Designing a minibinder against an AbiEii/AbiGii toxin family protein

The target is a nucleotidyl transferase AbiEii/AbiGii toxin family protein from Spirochaetota, and the sequence shown may be one domain of it.

Target sequence: MTNKELLKLLDDRGIQFVLIGGTAMQIYNSPRVTHDIDIAIRTLDVDAIIRLMYENNYYLITEVGNSSCSCALSADEADAWVEETRAGAVSFIELETKLLSKKIPHEKIDISTQVDFVFELGIPFTRLMGNARLIELKDTSFYVASPEDLLLLKEQRRDKTEADLLDIQFLKRLIKRKNS

Starting binder, 75 residues: QELTFEETLAYIPYGMPTLDAQILETKYAIRQYKKNGGTPEQIAALKALLAELEAQAEADFQEFEKDFKKKRGLQ

Predicted complex (target, then binder):
Amino acid sequence: MTNKELLKLLDDRGIQFVLIGGTAMQIYNSPRVTHDIDIAIRTLDVDAIIRLMYENNYYLITEVGNSSCSCALSADEADAWVEETRAGAVSFIELETKLLSKKIPHEKIDISTQVDFVFELGIPFTRLMGNARLIELKDTSFYVASPEDLLLLKEQRRDKTEADLLDIQFLKRLIKRKNS
Amino acid sequence: QELTFEETLAYIPYGMPTLDAQILETKYAIRQYKKNGGTPEQIAALKALLAELEAQAEADFQEFEKDFKKKRGLQ
């Protein structure tokens, strides 16, 4: 499904969420292009999210290898994996057909369908939502994390990518201009 | 370092920075004790902690949402 359809599905199910990551950066006019979507949720909603995603032919990625990914085959297996690994975030990819084997070659994965849910934020979800900007479109609305909280989330990452470092610099400049 | 059960039960509410982290760590602990021969009493105590943490997180969000709607003029 499209990202717009996904966000509407979350809203229809009463799941509280805030957009973060690269899609949130684009709302603040970052020039960097991203294809995946990063969504902050409450830990209380993790089980509901996993069930919802498996109902819609999304599969949780458990490992990214050199030539293939591994996925959990069911919602129950995905729940177990999250608890066993102490995961604070999960990635899903949409598949056309039911997955029968855990390993999927990279060439069969459409990375543009990747959806990330983040629930270990290092700050309370209520802080993130309380500071969030409401974005109103014609027939929908959603919350986007503040530049200050986006910066905090990016600075907390251990293995920062080059994209993370660029985003940090962009956010620092944005915050400085806001306060001057 | 491996913690005793009593140390594990005490660490979660005081050693983790957010309710979300405490909930995740408690879920992990329940799974580990089930896998590694934890007693029914130990597992029940961790499940009770989990229920308490989840109830607190829901109560905190409901209190936040009430104030959040008020500040935005949504009633």
């Amino acid at each position: 499904m499209t990202n717009k359809e996904l966000l509407k599905l979350l809203d229809d199910r009463g799941i509280q969420f805030v957009l973060i990551g690269g899609t949130a950066m684009q709302i603040y006019n970052s020039p960097r292009v991203t294809h995946d979507i990063d969504i902050a949720i409450r830990t209380l909603d993790v089980d509901a999210i996993i069930r919802l995603m498996y109902e819609n032919n999304y599969y949780l990625i458990t490992e990214v290898g050199n030539s293939s990914c591994s996925c959990a085959l069911s919602a129950d297996e995905a729940d177990a994996w999250v608890e066993e690994t102490r995961a604070g975030a999960v990635s899903f990819i949409e598949l056309e057909t039911k997955l029968l084997s855990k390993k999927i070659p990279h060439e069969k994965i459409d990375i543009s369908t990747q959806v990330d849910f983040v629930f270990e934020l290092g700050i309370p979800f209520t802080r993130l939502m309380g500071n969030a900007r409401l974005i109103e479109l014609k027939d929908t609305s959603f919350y986007v994390a503040s530049p200050e909280d986006l910066l905090l989330l990016k600075e907390q990452r251990r293995d920062k990518t080059e994209a993370d470092l660029l985003d940090i610099q962009f956010l620092k400049r944005l915050i400085k201009r806001k306060n001057s | 370092q491996e913690l005793t059960f009593e140390e594990t039960l005490a660490y979660i509410p005081y050693g983790m920075p957010t309710l979300d982290a405490q909930i995740l760590e408690t879920k992990y602990a329940i799974r580990q004790y089930k896998k590694n021969g934890g007693t029914p009493e130990q597992i029940a105590a961790l499940k009770a902690l989990l229920a308490e943490l989840e109830a607190q997180a829901e109560a905190d969000f409901q209190e936040f949402e009430k104030d959040f709607k008020k500040k935005r003029g949504l009633q």

Everything said here about structure and binding comes from computer models of the target and binder together, not from measurements.

Begin with L24, in the binder's helix 2, where it packs against the target's T43 and F119. The edit is L24->M, one hydrophobic side chain for another. What does the swap do? It is predicted to improve binding, so M24 is carried forward and the edited design becomes the parent, the design that the next round modifies. M24 keeps T43 and F119 and also reaches the target's V82 and R86. A likely reason is that methionine's long, unbranched side chain can touch more of this surface while staying hydrophobic.

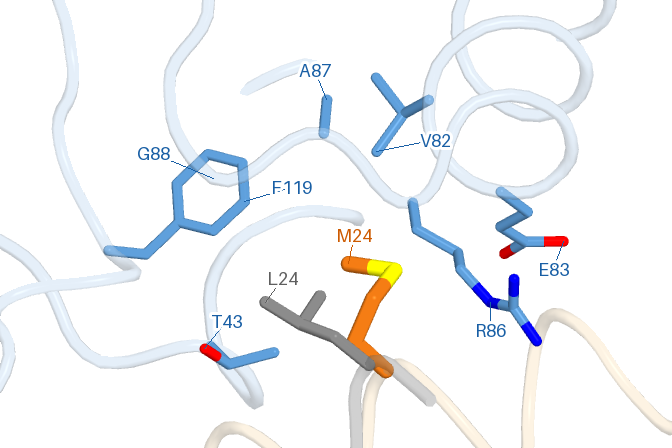
The binder's L24->M edit, with the old side chain in gray, the new one in orange and the target's T43, V82, R86 and F119 among the residues in blue. Dashes in these pictures mark polar contacts in a single prediction; a bond that most other predictions lack is treated as absent in the text.

What if three residues near the binder's C-terminal end change together: F61->D/R72->H/L74->Q? F61, in helix 3, packs on the target's Q16, R42, F125 and M129. R72, further along that helix, hydrogen-bonds to the backbone of the target's G130 and A132, while L74, in the loop after it, has no steady contact. The trio is predicted to impair binding severely, and the parent stays. D61 forms a salt bridge with R42 but loses Q16, F125 and M129, and H72 loses its backbone hydrogen bonds. Perhaps one charge pair cannot make up for so much lost contact, though the round cannot divide the blame among the three edits.

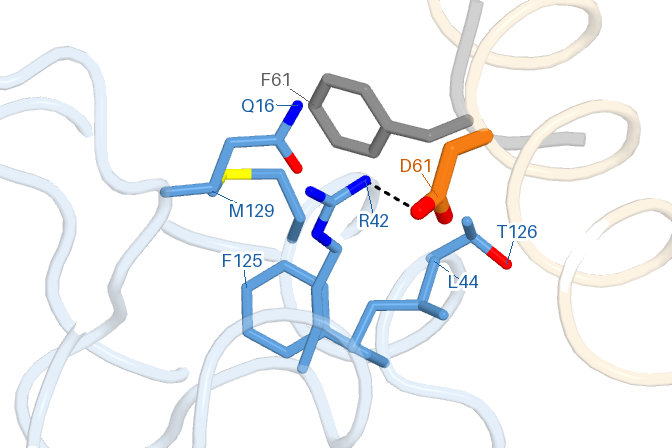
The binder's F61->D edit beside the target's Q16, R42, F125 and M129.

Can residues that don't touch the target matter? The next round tries T18->S/D60->Q. T18 lies in the loop leading into helix 2 and D60 in helix 3, and in the parent neither has a steady target contact. The pair is expected to enhance affinity, so both edits are carried into a new parent. Yet S18 and Q60 touch nothing on the target either. Elsewhere the changes are mixed: A57 now packs on the target's L44, while D20 loses a hydrogen bond to the backbone of T43. The contacts don't explain the gain, and the two edits can't be told apart.

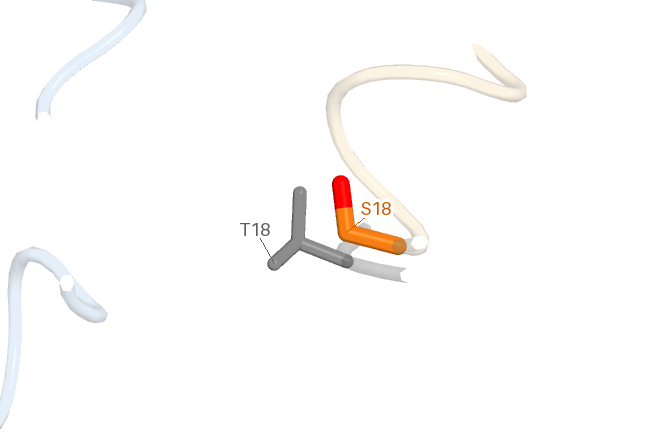
The binder's T18->S edit, with no target residue close enough to be drawn.

Now consider I23->H/F64->S/R72->Y. I23, in helix 2, only grazes the target's T43 and L44. F64, in helix 3, packs on T126, M129 and G130, and R72 still holds the backbone of G130 and A132. How does the combination fare? By the model, it is far less likely to bind, and the parent is kept. No reliable placement emerges for the edited binder, so there are no new contacts to read. One plausible factor is that serine is too small and polar to replace phenylalanine's packing, but the edits arrive together and none can be singled out.

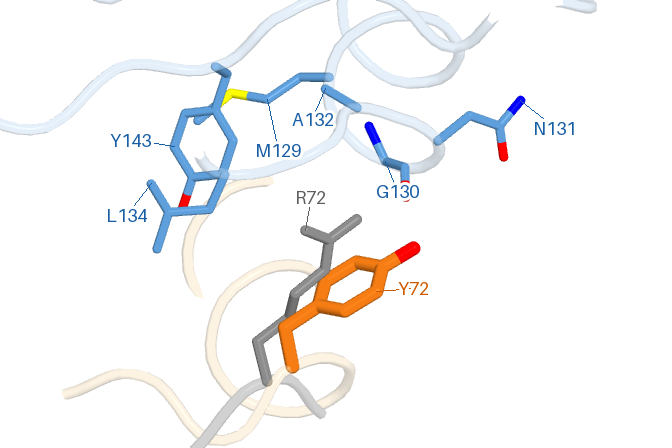
The binder's R72->Y edit, laid onto the parent's pose, near the target's M129, G130, A132 and Y143.

What happens with P13->I/A57->G/K66->E? P13 sits in helix 1 and K66 in helix 3, both without steady target contact. A57, also in helix 3, packs its small side chain on the target's L44. This set is predicted to improve binding, and all three edits pass into the new parent. The contacts offer no explanation: I13 and E66 still touch nothing steadily, and G57 has only a faint contact with L44. The gain belongs to the group, and it would be unsafe to conclude that glycine itself helps at position 57.

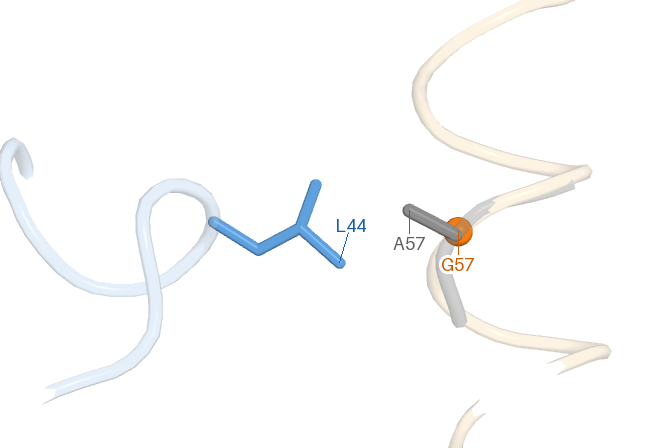
The binder's A57->G edit beside the target's L44.

Must R31 be an arginine? In helix 2, it packs on the target's A80, E83 and E84 and makes a salt bridge with E83. The edit is R31->Y. Binding is predicted to be about the same, so the parent stays as it is. Y31 packs on the same three residues and trades the salt bridge for a hydrogen bond to E84. That suggests a large side chain able to both pack and hydrogen-bond can stand in for the positive charge here.

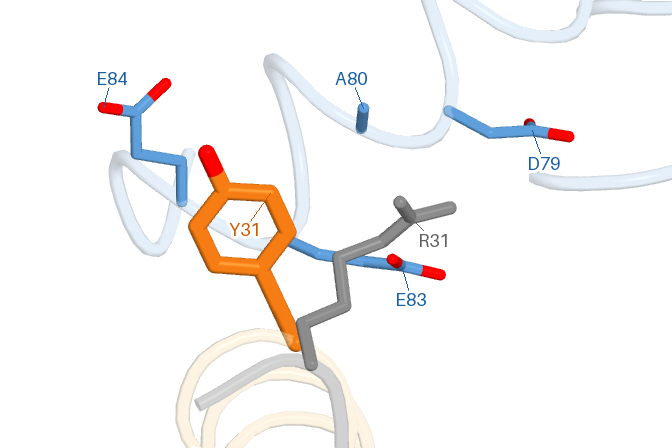
The binder's R31->Y edit facing the target's A80, E83 and E84.

One turn earlier in helix 2 is K27, which makes a salt bridge with the target's D47 and packs on E83. What if its charge is reversed, K27->E? The edit is predicted to impair binding severely and is not kept. The model no longer places the binder with confidence, so no new contacts can be described. The probable reason is charge: a glutamate here would face two acidic target residues, where lysine offers attraction.

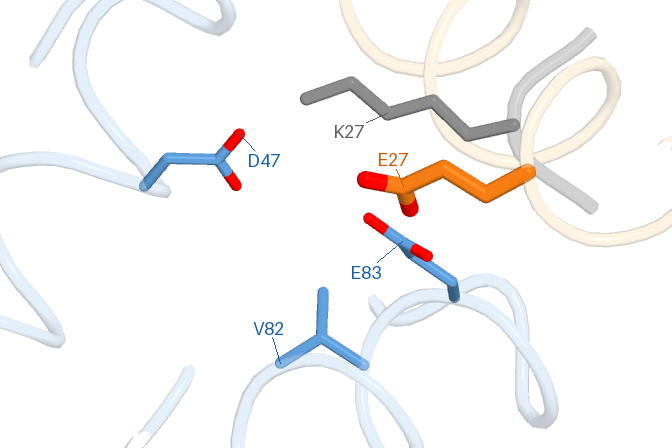
The binder's K27->E edit, laid onto the parent's pose, near the target's D47 and E83.

Could a bigger aromatic ring serve at position 61 while its neighbors change too? The round is R31->N/F61->W/F64->H. R31 has the contacts just described, F61 now packs on the target's T126 as well as Q16, R42, F125 and M129, and F64 packs on T126, M129 and G130. Affinity is expected to fall sharply, and the parent remains. W61 touches everything F61 did. N31, however, loses A80 and the salt bridge with E83, and H64 keeps only T126. Those losses may explain the drop, but the round doesn't show which edit matters most.

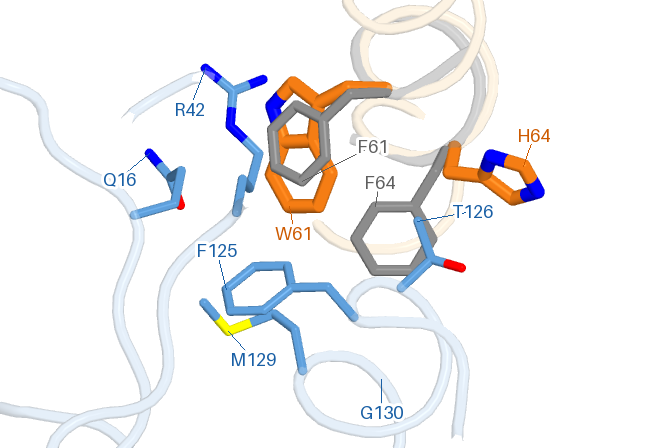
The binder's F61->W and F64->H edits near the target's Q16, R42, F125, T126 and M129.

What does position 61 contribute when its side chain is all but removed? The edit is F61->G, made alone, and it strips away the packing on the target's Q16, R42, F125, T126 and M129. The variant is far less likely to bind, by the model, so F61 stays. G61 retains only a hydrogen bond from its own backbone to Q16. The binder shifts in its pose, and R72 loses its hydrogen bond to the backbone of G130. Since this is a single edit, the result suggests that the phenylalanine side chain itself is important.

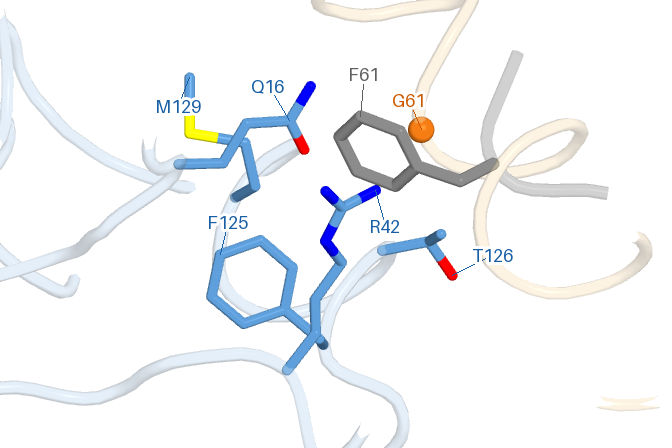
The binder's F61->G edit beside the target's Q16, R42, F125, T126 and M129.

Next come two charged residues, in R31->P/E58->D. R31 packs on the target's A80, E83 and E84 and pairs with E83. E58, in helix 3, makes a salt bridge with R42 and packs on L44. Does the pair hold up? It is predicted to impair binding severely, and neither edit is adopted. The model gives no dependable pose. Proline tends to disrupt helices and carries no charge, so it is a reasonable suspect, but aspartate's shorter side chain at position 58 could also contribute.

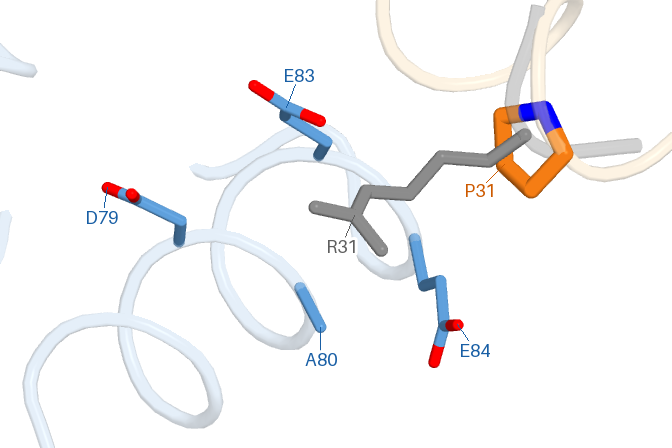
The binder's R31->P edit, laid onto the parent's pose, near the target's A80, E83 and E84.

Suppose tryptophan and histidine return at positions 61 and 64, this time with R31 intact and a change at Y28: Y28->W/F61->W/F64->H. Y28, in helix 2, packs on the target's E84 and R86, and the two phenylalanines have their usual contacts. The outcome is again a large expected reduction in affinity, and the parent stands. W28 keeps E84 and R86 and adds E83. W61 loses R42 and T126, and H64 is again left with T126 alone. Histidine is smaller and more polar than phenylalanine, which may cost packing, but F61->W and F64->H have only been seen together, so neither can be blamed by itself.

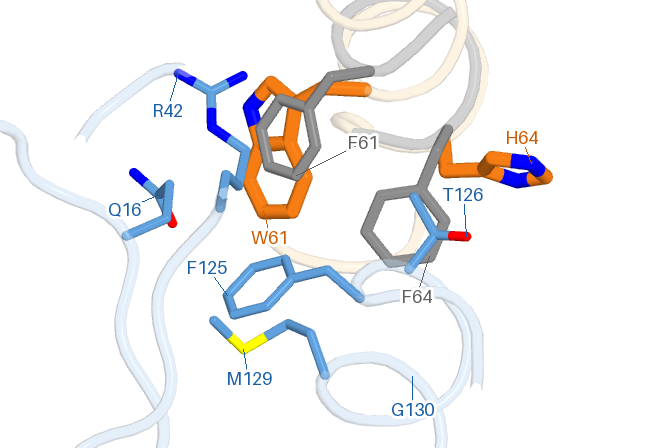
The binder's F61->W and F64->H edits, made alongside Y28->W, near the target's Q16, R42, F125, T126 and M129.

Is it enough for position 61 to be hydrophobic? F61->L tests this directly, replacing a ring that packs on the target's Q16, R42, F125, T126 and M129 with a smaller, non-aromatic side chain. The edit is predicted to impair binding severely, and F61 is retained. No trustworthy pose is found, so L61 has no contacts to compare. Greasiness alone seems not to suffice; the size and flatness of an aromatic ring probably matter too.

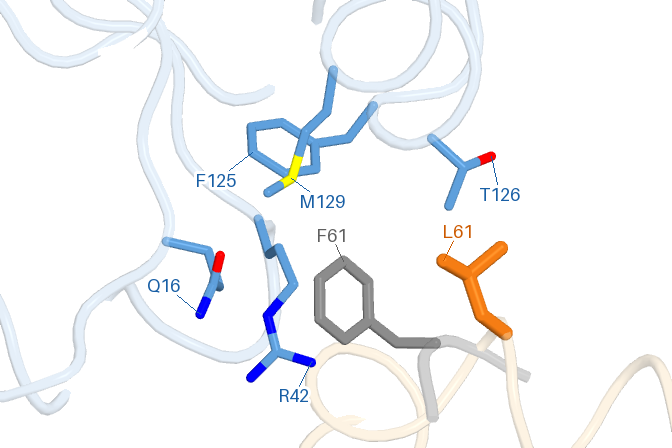
The binder's F61->L edit, laid onto the parent's pose, near the target's Q16, R42, F125, T126 and M129.

The target's R42 lies beside F61, so how does an acid fare there as a single edit, F61->E? It would give up the ring's packing on Q16, R42, F125, T126 and M129 for a negative charge. By the model, the variant is far less likely to bind, and the parent is unchanged. Once more the pose is too uncertain to yield contacts. A likely reason is that a charged side chain is a poor replacement for a ring beside F125 and M129, even with an arginine nearby.

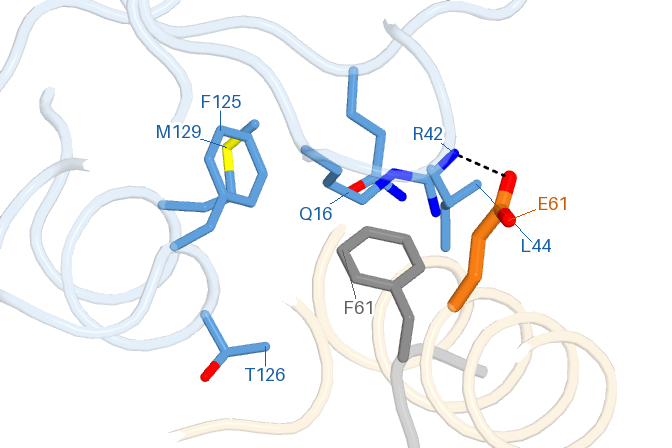
The binder's F61->E edit beside the target's Q16, R42, F125 and M129.

And if the ring stays but gains a hydroxyl group, as in F61->Y? The starting contacts are the same five target residues. Binding is predicted to be essentially unchanged, so the parent keeps its phenylalanine. Y61 still packs on Q16, R42, F125 and T126, loses M129, and gains a hydrogen bond to Q16. Keeping the aromatic ring probably preserves most of what this position provides.

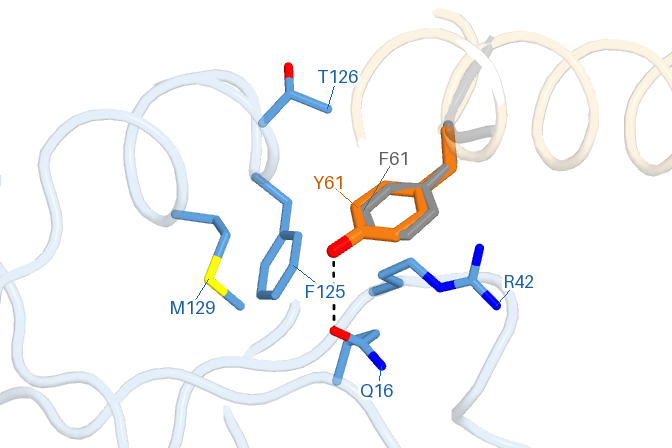
The binder's F61->Y edit beside the target's Q16, R42, F125, T126 and M129.

Back in helix 2, E25 makes a salt bridge with the target's R86. What does reversing its charge do, with E25->K? The edit is predicted to impair binding, plainly though not drastically, and E25 remains. K25 now sits close to R86 with the same positive charge. The simplest inference is that attraction has been exchanged for repulsion.

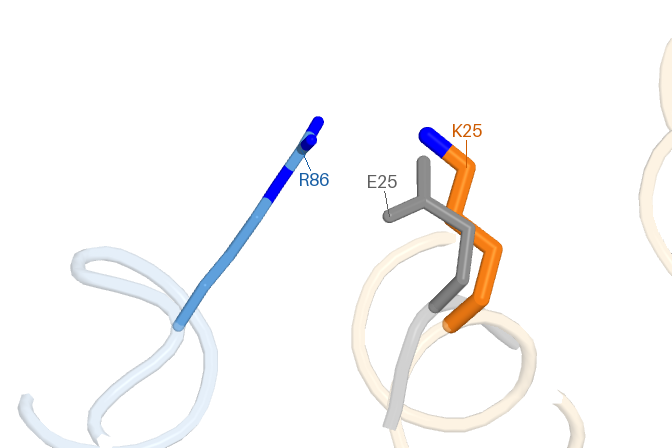
The binder's E25->K edit facing the target's R86.

What if two polar contacts in helix 3 are altered at once, with E58->N/R72->S? E58 pairs with the target's R42 and packs on L44, while R72 hydrogen-bonds to the backbone of G130 and A132. Affinity is expected to drop greatly, and the parent is kept. N58 still packs on L44 and hydrogen-bonds to R42, but it has no charge to form a salt bridge. S72 reaches nothing steadily, perhaps because it is so much shorter than arginine. The two effects remain entangled.

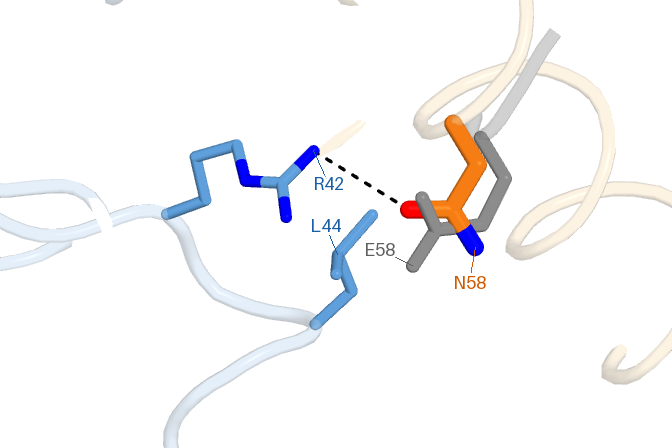
The binder's E58->N edit beside the target's R42 and L44.

The best design overall is therefore the parent that emerged from P13->I/A57->G/K66->E, which also carries L24->M and T18->S/D60->Q. It is predicted to bind far more strongly than the starting design.

Final binder: QELTFEETLAYIIYGMPSLDAQIMETKYAIRQYKKNGGTPEQIAALKALLAELEAQGEAQFQEFEEDFKKKRGLQ

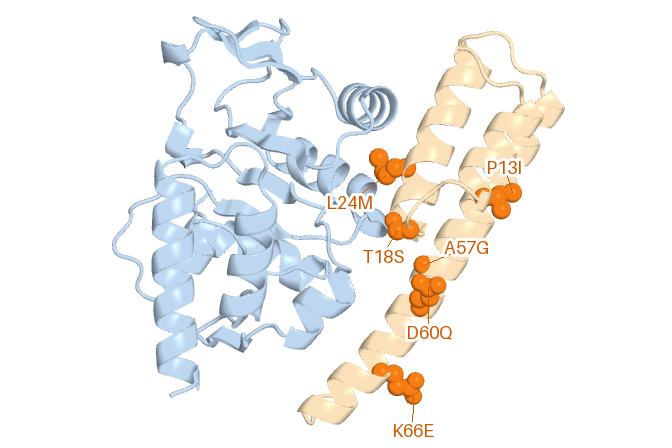
The whole final complex, with the target in pale blue, the binder in pale orange and the side chains that differ from the start as orange spheres.

What, then, does this target want from a binder? The predictions favor an aromatic ring at position 61, set among the target's Q16, R42, F125, T126 and M129. Phenylalanine and tyrosine do about equally well, while glycine, leucine and glutamate each fail badly as single edits. Aspartate and tryptophan fail only in combinations, so their own effects are less certain.

The predictions also favor matching charge to charge. In helix 2, position 27 wants a positive side chain facing D47 and E83, and position 25 a negative one facing R86. Position 31 accepts arginine or tyrosine against A80, E83 and E84; asparagine and proline appear only in losing combinations. A methionine at position 24 is favored over leucine.

In helix 3, it looks prudent to keep F64 against T126, M129 and G130, E58 against R42, and R72 on the backbone of G130 and A132. Every set of edits that changes any of them does much worse, but none of the three has been tested alone. F68, which packs on M129, G130 and Y143, is untested. Things to avoid are like charges facing each other and the loss of the ring at position 61. The gains from edits at positions 13, 18, 57, 60 and 66 are a reminder that contacts alone don't account for every prediction.